The starting design is a 92-residue helical minibinder against an archaeal large ribosomal subunit protein uL29.

Target: MAKLKKNKIKEMSLDEKMKKLEEYKSELAYQRSLLATGNTTDSPGKIGSLKKTIARLKTFINLDLREEQYM

Starting binder: SDDDDDEEEERTLAILLEFDDEELDEFFETLQEEAAAILNAGNSSDKRRIITLLRNTKKAAKKQLKNKKVSKRRKKILREILKFAQKILKAQ

Here is the predicted structure of the unmutated complex.
């Protein structure tokens, strides 16, 4: 769930990438709220893995937005 | 530069400013992988896109390095990004 491989990201349309980004951001917010209230996250390192996946996805979205805006 | 270049430059800066140190490391790793792949075997459109990203990343890293509030650890990451981008852009 938390980690997407770059090959799978490359297969996604820009729309799909943006929708997935919002899903991961919501999951990250949920996991952070568990920590803020003293609860244990579902698994160790899940927040870190989510952050890395979000950063990777944002990187690919940045590349794609130029294409969509100019083509 | 024209209006479209400024908008892309600001978009890249905004994205990088949102990253914490761990996210910035992941961005750097992804950038290195994609630059290698695209510059070796990409079409001309993809090459232009990665070169534009490298140029805007260079500018964003320079701006962040001027901020004295940036941590020592983050500065180290930004300098590596800057060095990488400069090296690739010079070779083009």
């Amino acid at each position: 769930m938390a980690k997407l491989k770059k090959n799978k990201i490359k297969e996604m349309s820009l729309d799909e990438k943006m929708k997935k980004l919002e899903e991961y951001k919501s999951e990250l917010a949920y996991q952070r709220s568990l920590l803020a209230t003293g609860n244990t996250t579902d698994s160790p390192g899940k927040i870190g893995s989510l952050k890395k996946t979000i950063a990777r996805l944002k990187t690919f979205i940045n590349l794609d937005l130029r294409e969509e805006q100019y083509m | 530069s024209d209006d479209d270049d400024d908008e892309e430059e600001e978009r890249t800066l905004a994205i990088l400013l949102e990253f914490d140190d761990e996210e910035l490391d992941e961005f750097f790793e992804t950038l290195q992988e994609e630059a290698a792949a695209i510059l070796n075997a990409g079409n001309s459109s993809d090459k232009r896109r990665i070169i534009t990203l490298l140029r805007n990343t260079k500018k964003a890293a320079k701006k962040q390095l001027k901020n004295k509030k940036v941590s020592k650890r983050r500065k180290k990451i930004l300098r590596e990004i800057l060095k990488f981008a400069q090296k690739i852009l010079k070779a083009q």

The binder's first three helices meet a helical, lysine-rich surface of the target. Its acidic E18, D20, E22 and E26 pair with target K58, K51 and R56, while E33 and E34 reach target K6 and K10. Between these charges, binder F19, F27, T30 and L53 cover a less polar strip made of target A55, T59, F60 and L63. All structures and changes in binding described here come from computation, not measurement.

## Mutant 1: E23M + A37E

E23M + A37E, both in helix 2, is predicted to improve binding. Glutamate 23 lay against target K51 and A55; methionine keeps both and also reaches I54, a good match for a flexible nonpolar chain. Position 37, previously without a steady partner, now forms salt bridges to target K6 and K10, and binder I15 picks up target K58. Either change could be responsible, and both go into the template, the best design so far.

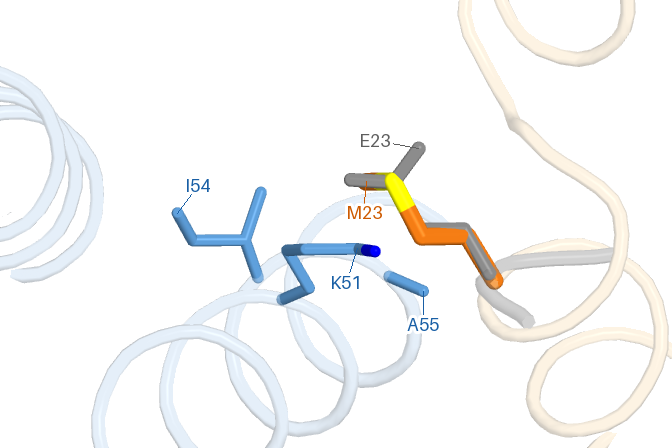
E23M beside target K51, I54 and A55, with the old side chain gray, the new one orange and target residues blue. Throughout, dashed lines are the polar contacts of just the one model drawn; a bond that most other predictions lack is treated as absent in the text.

## Mutant 2: M23Q + R49H

With M23Q + R49H, the modelled interface deteriorates. Glutamine hydrogen-bonds to the backbone of target K51 but gives up I54, and binder I15 loses target K58. In helix 3, histidine 49 rests on target E67, where arginine only grazed L63 and D64. A polar amide may be a poor substitute for methionine's nonpolar reach, though the histidine could also contribute. The template stays.

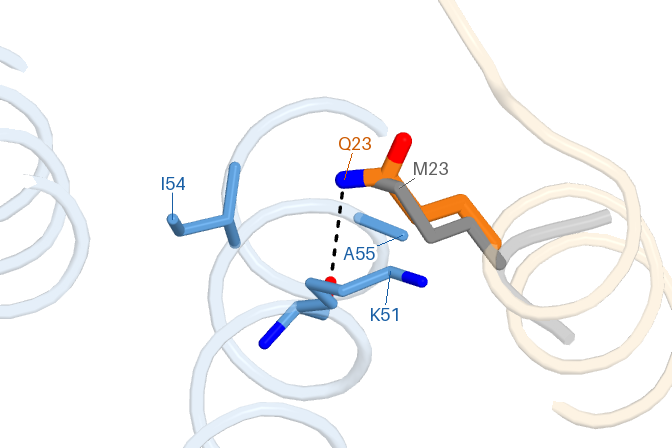
M23Q with target K51, I54 and A55.

## Mutant 3: M23V + E34Q

M23V + E34Q is predicted to impair binding severely. No reliable bound arrangement emerges, so only the old contacts offer clues. Valine is probably too short to reach target I54 as methionine does, and neutral glutamine cannot keep the salt bridges from binder E34 to target K6 and K10. Both helix 2 changes are dropped.

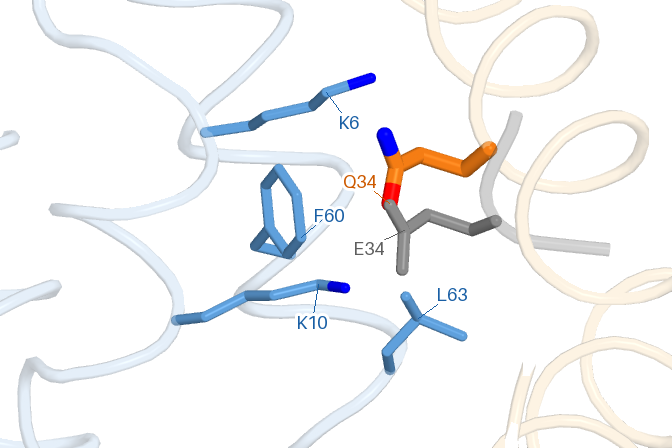
E34Q with target K6, K10, F60 and L63.

## Mutant 4: D3A + L53F

D3A + L53F leaves predicted binding about where it was. Position 3, at the start of helix 1, has no steady partner either way. In helix 3, phenylalanine extends leucine's contact with target L63 to T59 and N62, while binder I15 loses target K58. There seems to be room for a ring, but no net benefit, and neither change is kept.

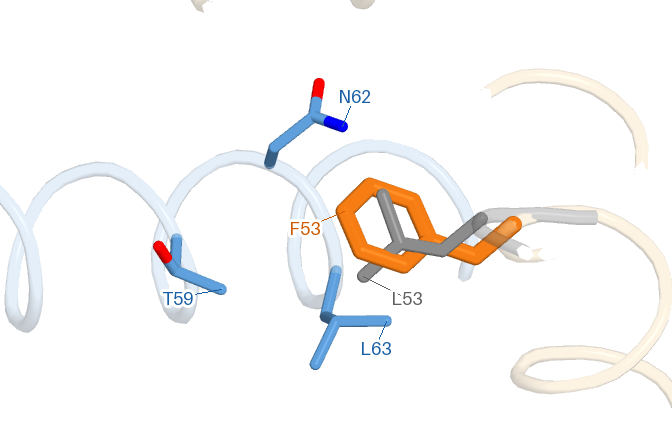
L53F with target T59, N62 and L63.

## Mutant 5: E18R + E26I

The modelled interface deteriorates sharply with E18R + E26I, and the binder has no dependable placement. In the template, E18 in helix 1 pairs with target K58, and E26 in helix 2 pairs with R56 while lying across K52 and A55. Reversing one negative charge and removing another plausibly costs too much on such a basic surface. The template is unchanged.

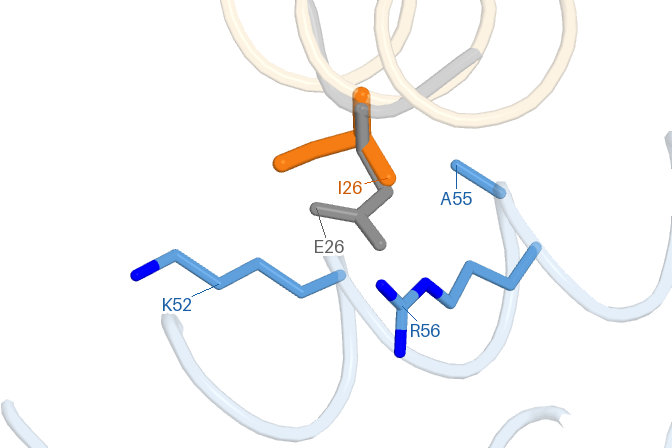
E26I with target K52, A55 and R56.

## Mutant 6: D4A + I15M

D4A + I15M, both in helix 1, is predicted to improve binding. Methionine lies against target K58 and N62, just as isoleucine did, and alanine 4 merely brushes target Q69, where aspartate had no steady contact. These contacts do not explain the gain. An unbranched chain may settle better at 15, or alanine may favor the helix. Both changes join the template.

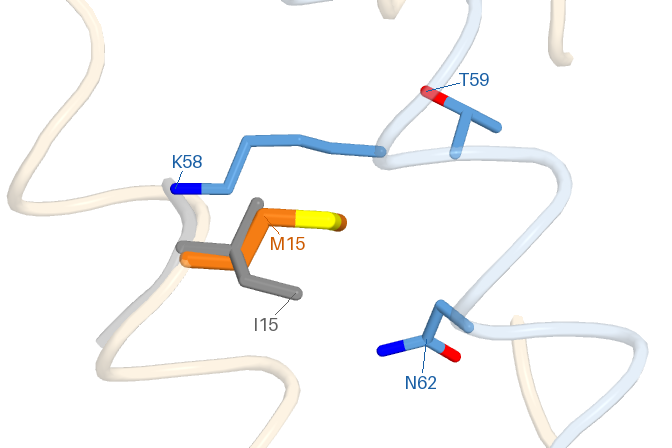
I15M with target K58, T59 and N62.

## Mutant 7: E7P + I50K

For E7P + I50K, predicted binding is essentially unchanged. Proline in helix 1 trades a glancing contact with target Q69 for packing against Y70. Lysine in helix 3 replaces an isoleucine that hardly met target L63, and puts a positive charge near target K10. Binder E33 switches from target K6 to R56, and binder E26 stops packing against R56. These shifts may be minor or may cancel; neither change is adopted.

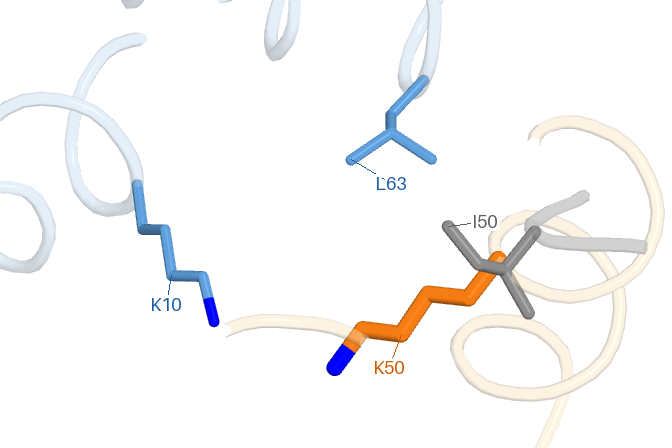
I50K with target K10 and L63.

## Mutant 8: A4V + M23L

A4V + M23L is predicted to impair binding greatly. Valine 4 loses alanine's faint contact with target Q69. Leucine 23 still meets target K51 and A55, but touches K52 instead of I54. Nearby, binder E22 loses its salt bridge to target K51, and binder E26 its packing on R56. Being hydrophobic may not be enough at 23, where length and shape seem to count, although valine's role is untested alone. The template stands.

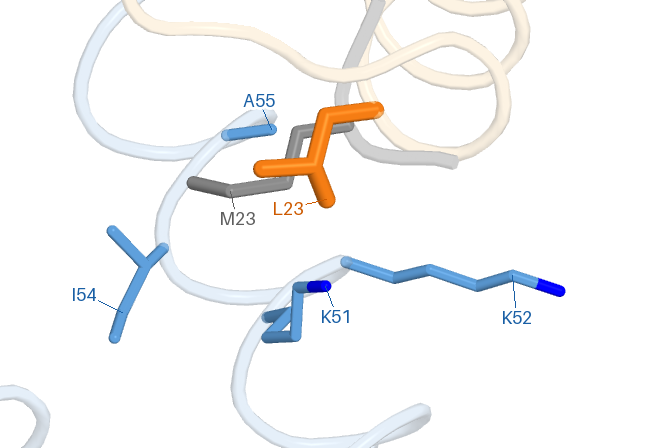
M23L with target K51, K52, I54 and A55.

## Mutant 9: E8Q + R11S

The modelled interface is no better or worse with E8Q + R11S. Glutamine 8 settles against target L65 and R66, which the template's glutamate only skims. Serine 11 exchanges arginine's packing on target L65 for a hydrogen bond to N62. This part of helix 1 appears to accept different polar side chains, and the template keeps its own.

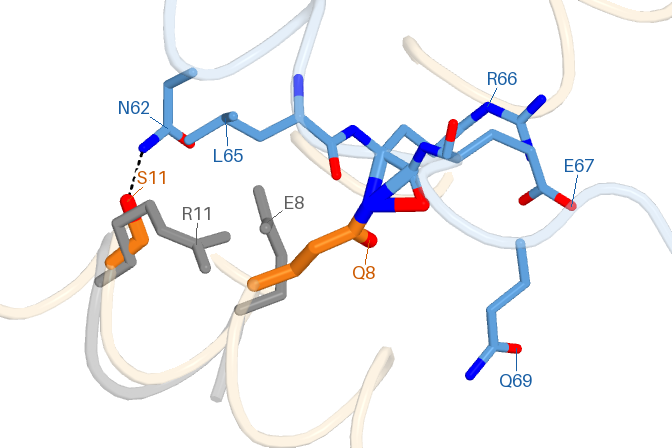
E8Q and R11S with target N62, L65, R66 and Q69.

## Mutant 10: E34D + R49L

E34D + R49L makes the modelled interface deteriorate markedly. Aspartate keeps the charge and the contacts with target K6 and F60, but, one carbon shorter, no longer pairs with K10. Leucine 49 moves onto target R66, losing arginine's packing on L63 and its hydrogen bond to that residue's backbone. Binder E33 gains a salt bridge to target R56, apparently too little to compensate. Either change could be the costly one, and both are discarded.

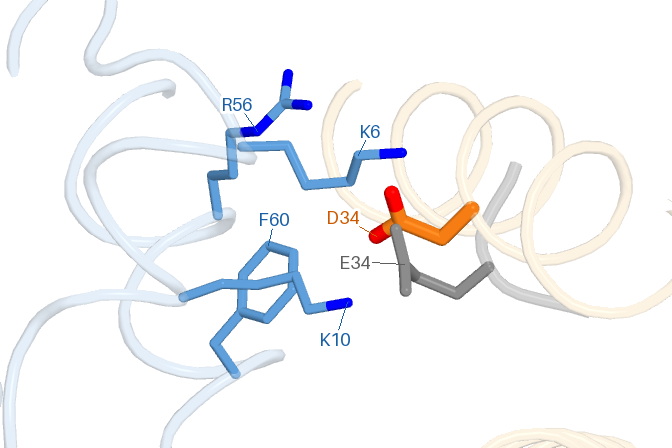
E34D with target K6, K10, R56 and F60.

## Mutant 11: E18R + F27V

A large loss of binding is predicted for E18R + F27V. Arginine 18 forfeits the salt bridge to target K58 and sits near the like-charged target K25. In helix 2, the small valine scarcely reaches target T59, which phenylalanine covered. Binder T12 and M15 both lose target N62, while binder R49 gains target E67. Repulsion and poorer packing may both be at work, and the template stays.

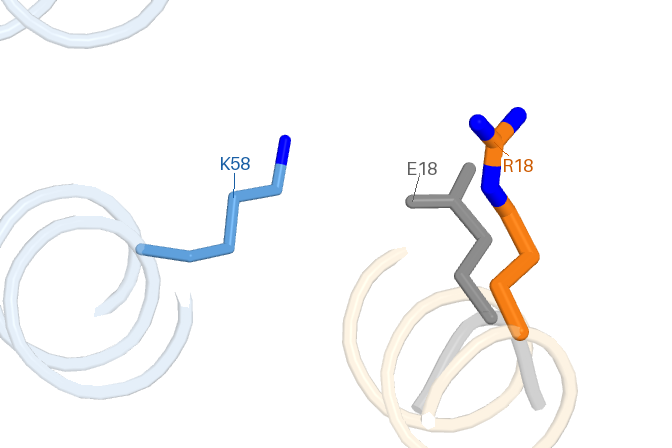
E18R with target K58.

## Mutant 12: E26R + E34L

E26R + E34L is predicted to impair binding drastically, leaving no trustworthy bound structure. The template's two glutamates tie helix 2 to target R56, K6 and K10. Arginine would face a like charge, and leucine might still cover target F60 but cannot pair with lysines. Lost charge complementarity is the likely cause, and neither change carries forward.

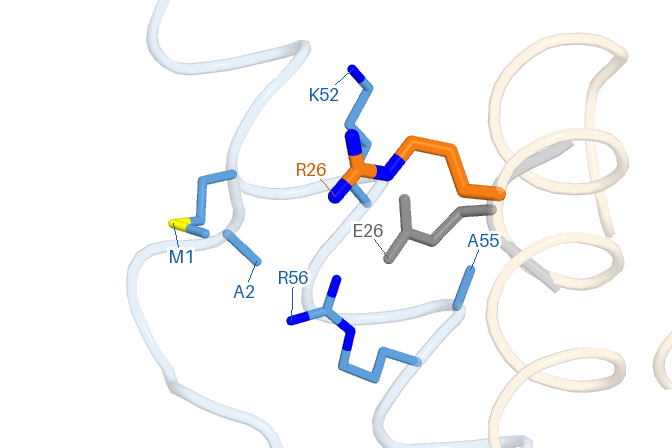
E26R, laid onto the earlier design's pose, with target K52, A55 and R56.

## Mutant 13: R11S + I88V

R11S + I88V makes no appreciable difference to predicted binding. Serine again swaps packing on target L65 for a hydrogen bond to N62, and binder R49 stops packing against target L63. Position 88, in helix 4, stays out of steady contact. Together with mutant 9, this suggests that arginine is dispensable at 11, though the template is left as is.

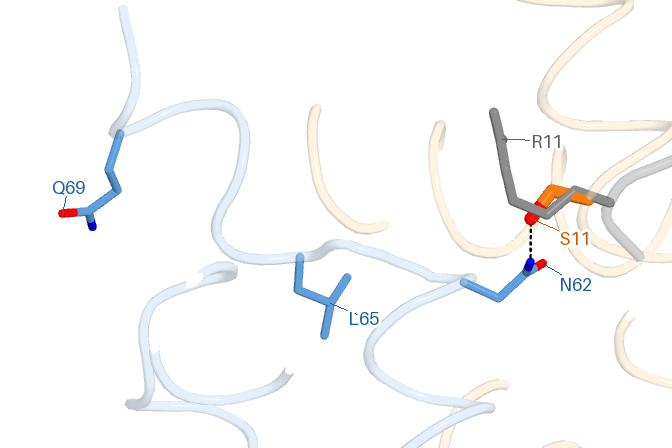
R11S with target N62, L65 and Q69.

## Mutant 14: F19Y + E22T

Under F19Y + E22T, the modelled interface deteriorates badly. In the loop after helix 1, tyrosine keeps phenylalanine's contacts with target A55 and K58 and adds a hydrogen bond to the A55 backbone. Threonine, early in helix 2, rests on target K52 and abandons the salt bridge to K51. The missing charge, or the cost of burying a hydroxyl, could outweigh the new bond. Both changes are set aside.

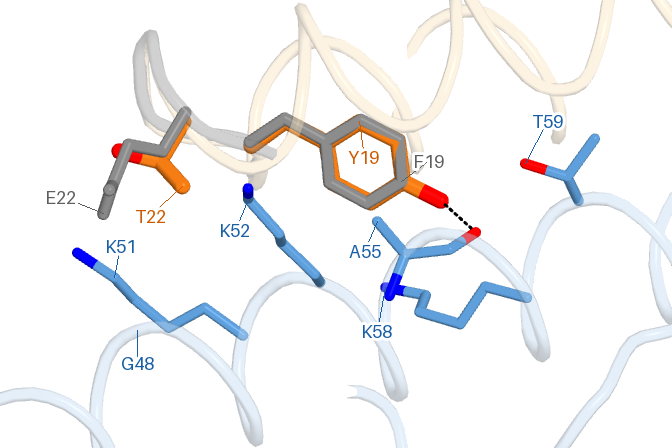
F19Y and E22T with target K51, K52, A55 and K58.

## Mutant 15: M15N + E18Y

Predicted binding holds roughly steady with M15N + E18Y. Asparagine 15 loses target N62 but stays against K58 and hydrogen-bonds to it. Tyrosine 18 packs on the same lysine in place of the salt bridge. That bridge therefore seems replaceable when K58 is engaged in other ways, and the trouble in the E18R mutants may lie in the positive charge or the accompanying changes. The template is retained.

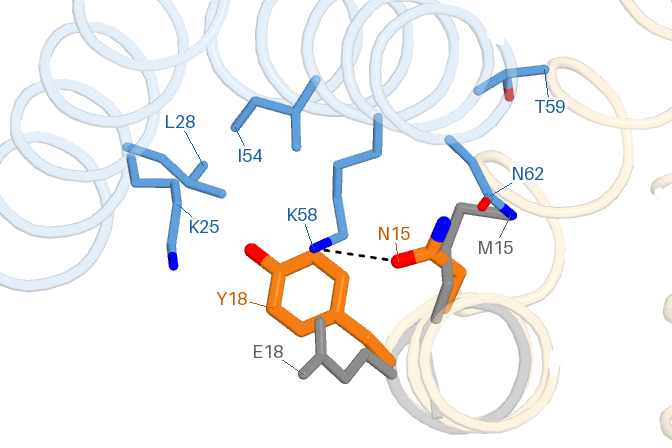
M15N and E18Y with target K25, I54, K58 and N62.

## Mutant 16: T12Q + E26Y

T12Q + E26Y is predicted to impair binding. In helix 1, glutamine preserves threonine's hydrogen bond to target N62. Tyrosine 26 lies on target K51 and K52, leaving A55 and the R56 salt bridge, and binder M23 also loses A55. Binder D20, R49 and T52 find new contacts with target R32, E67 and R66, respectively. The disruption around 26 looks the likelier cause, and neither change is kept.

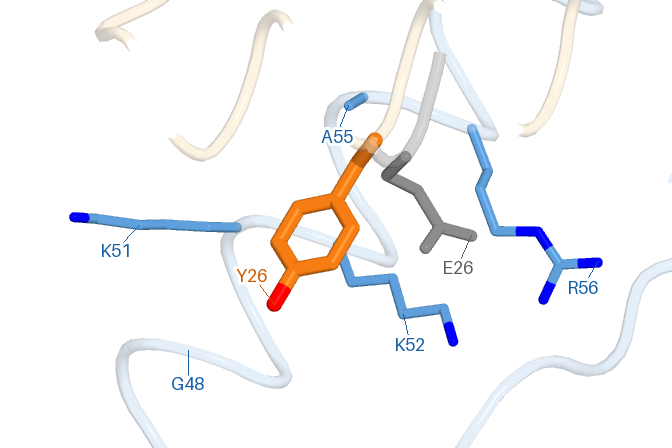
E26Y with target K51, K52, A55 and R56.

## The final design

The best design overall is mutant 6, carrying D4A + I15M + E23M + A37E. Its modelled interface is confident, and it is predicted to bind far better than the start.

Final binder: SDDADDEEEERTLAMLLEFDDEMLDEFFETLQEEAAEILNAGNSSDKRRIITLLRNTKKAAKKQLKNKKVSKRRKKILREILKFAQKILKAQ

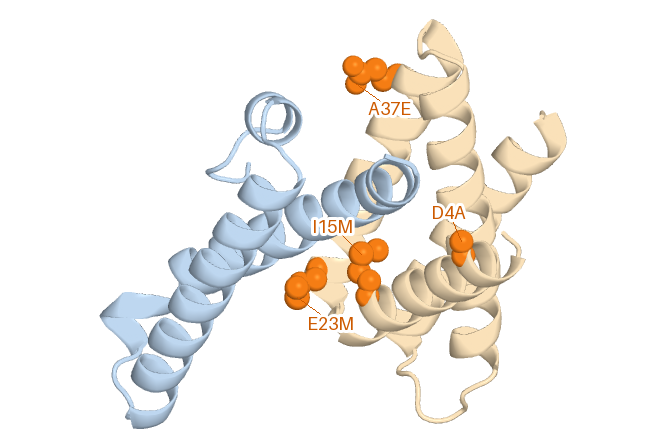
The whole final complex, with the target pale blue, the binder pale orange and side chains that differ from the start as orange spheres.

## What this target wants

Every mutant carried two changes, so preferences at single positions are inferences. The predictions favor a nonpolar center bordered by acidic side chains. In the center, binder M23 reaches target I54, F19 covers A55 and K58, F27 and T30 cover T59 and F60, and L53 meets L63. Methionine is the favored residue at 23, since mutants with glutamine, valine or leucine there all fared worse.

Around that center, the predictions favor glutamate at binder 22 for target K51, at 26 for R56, and at 34 and 37 for K6 and K10. Every mutant that replaced E22, E26 or E34 lost ground, even with aspartate at 34. Target K58 accepts either binder M15 with E18 or N15 with Y18, and R49 is worth keeping beside target L63. Binder positions 7, 8 and 11 look tolerant.

The things to avoid are positive charge at binder 18 or 26, a small side chain at 27, and giving up the helix 2 salt bridges for extra packing or a new hydrogen bond.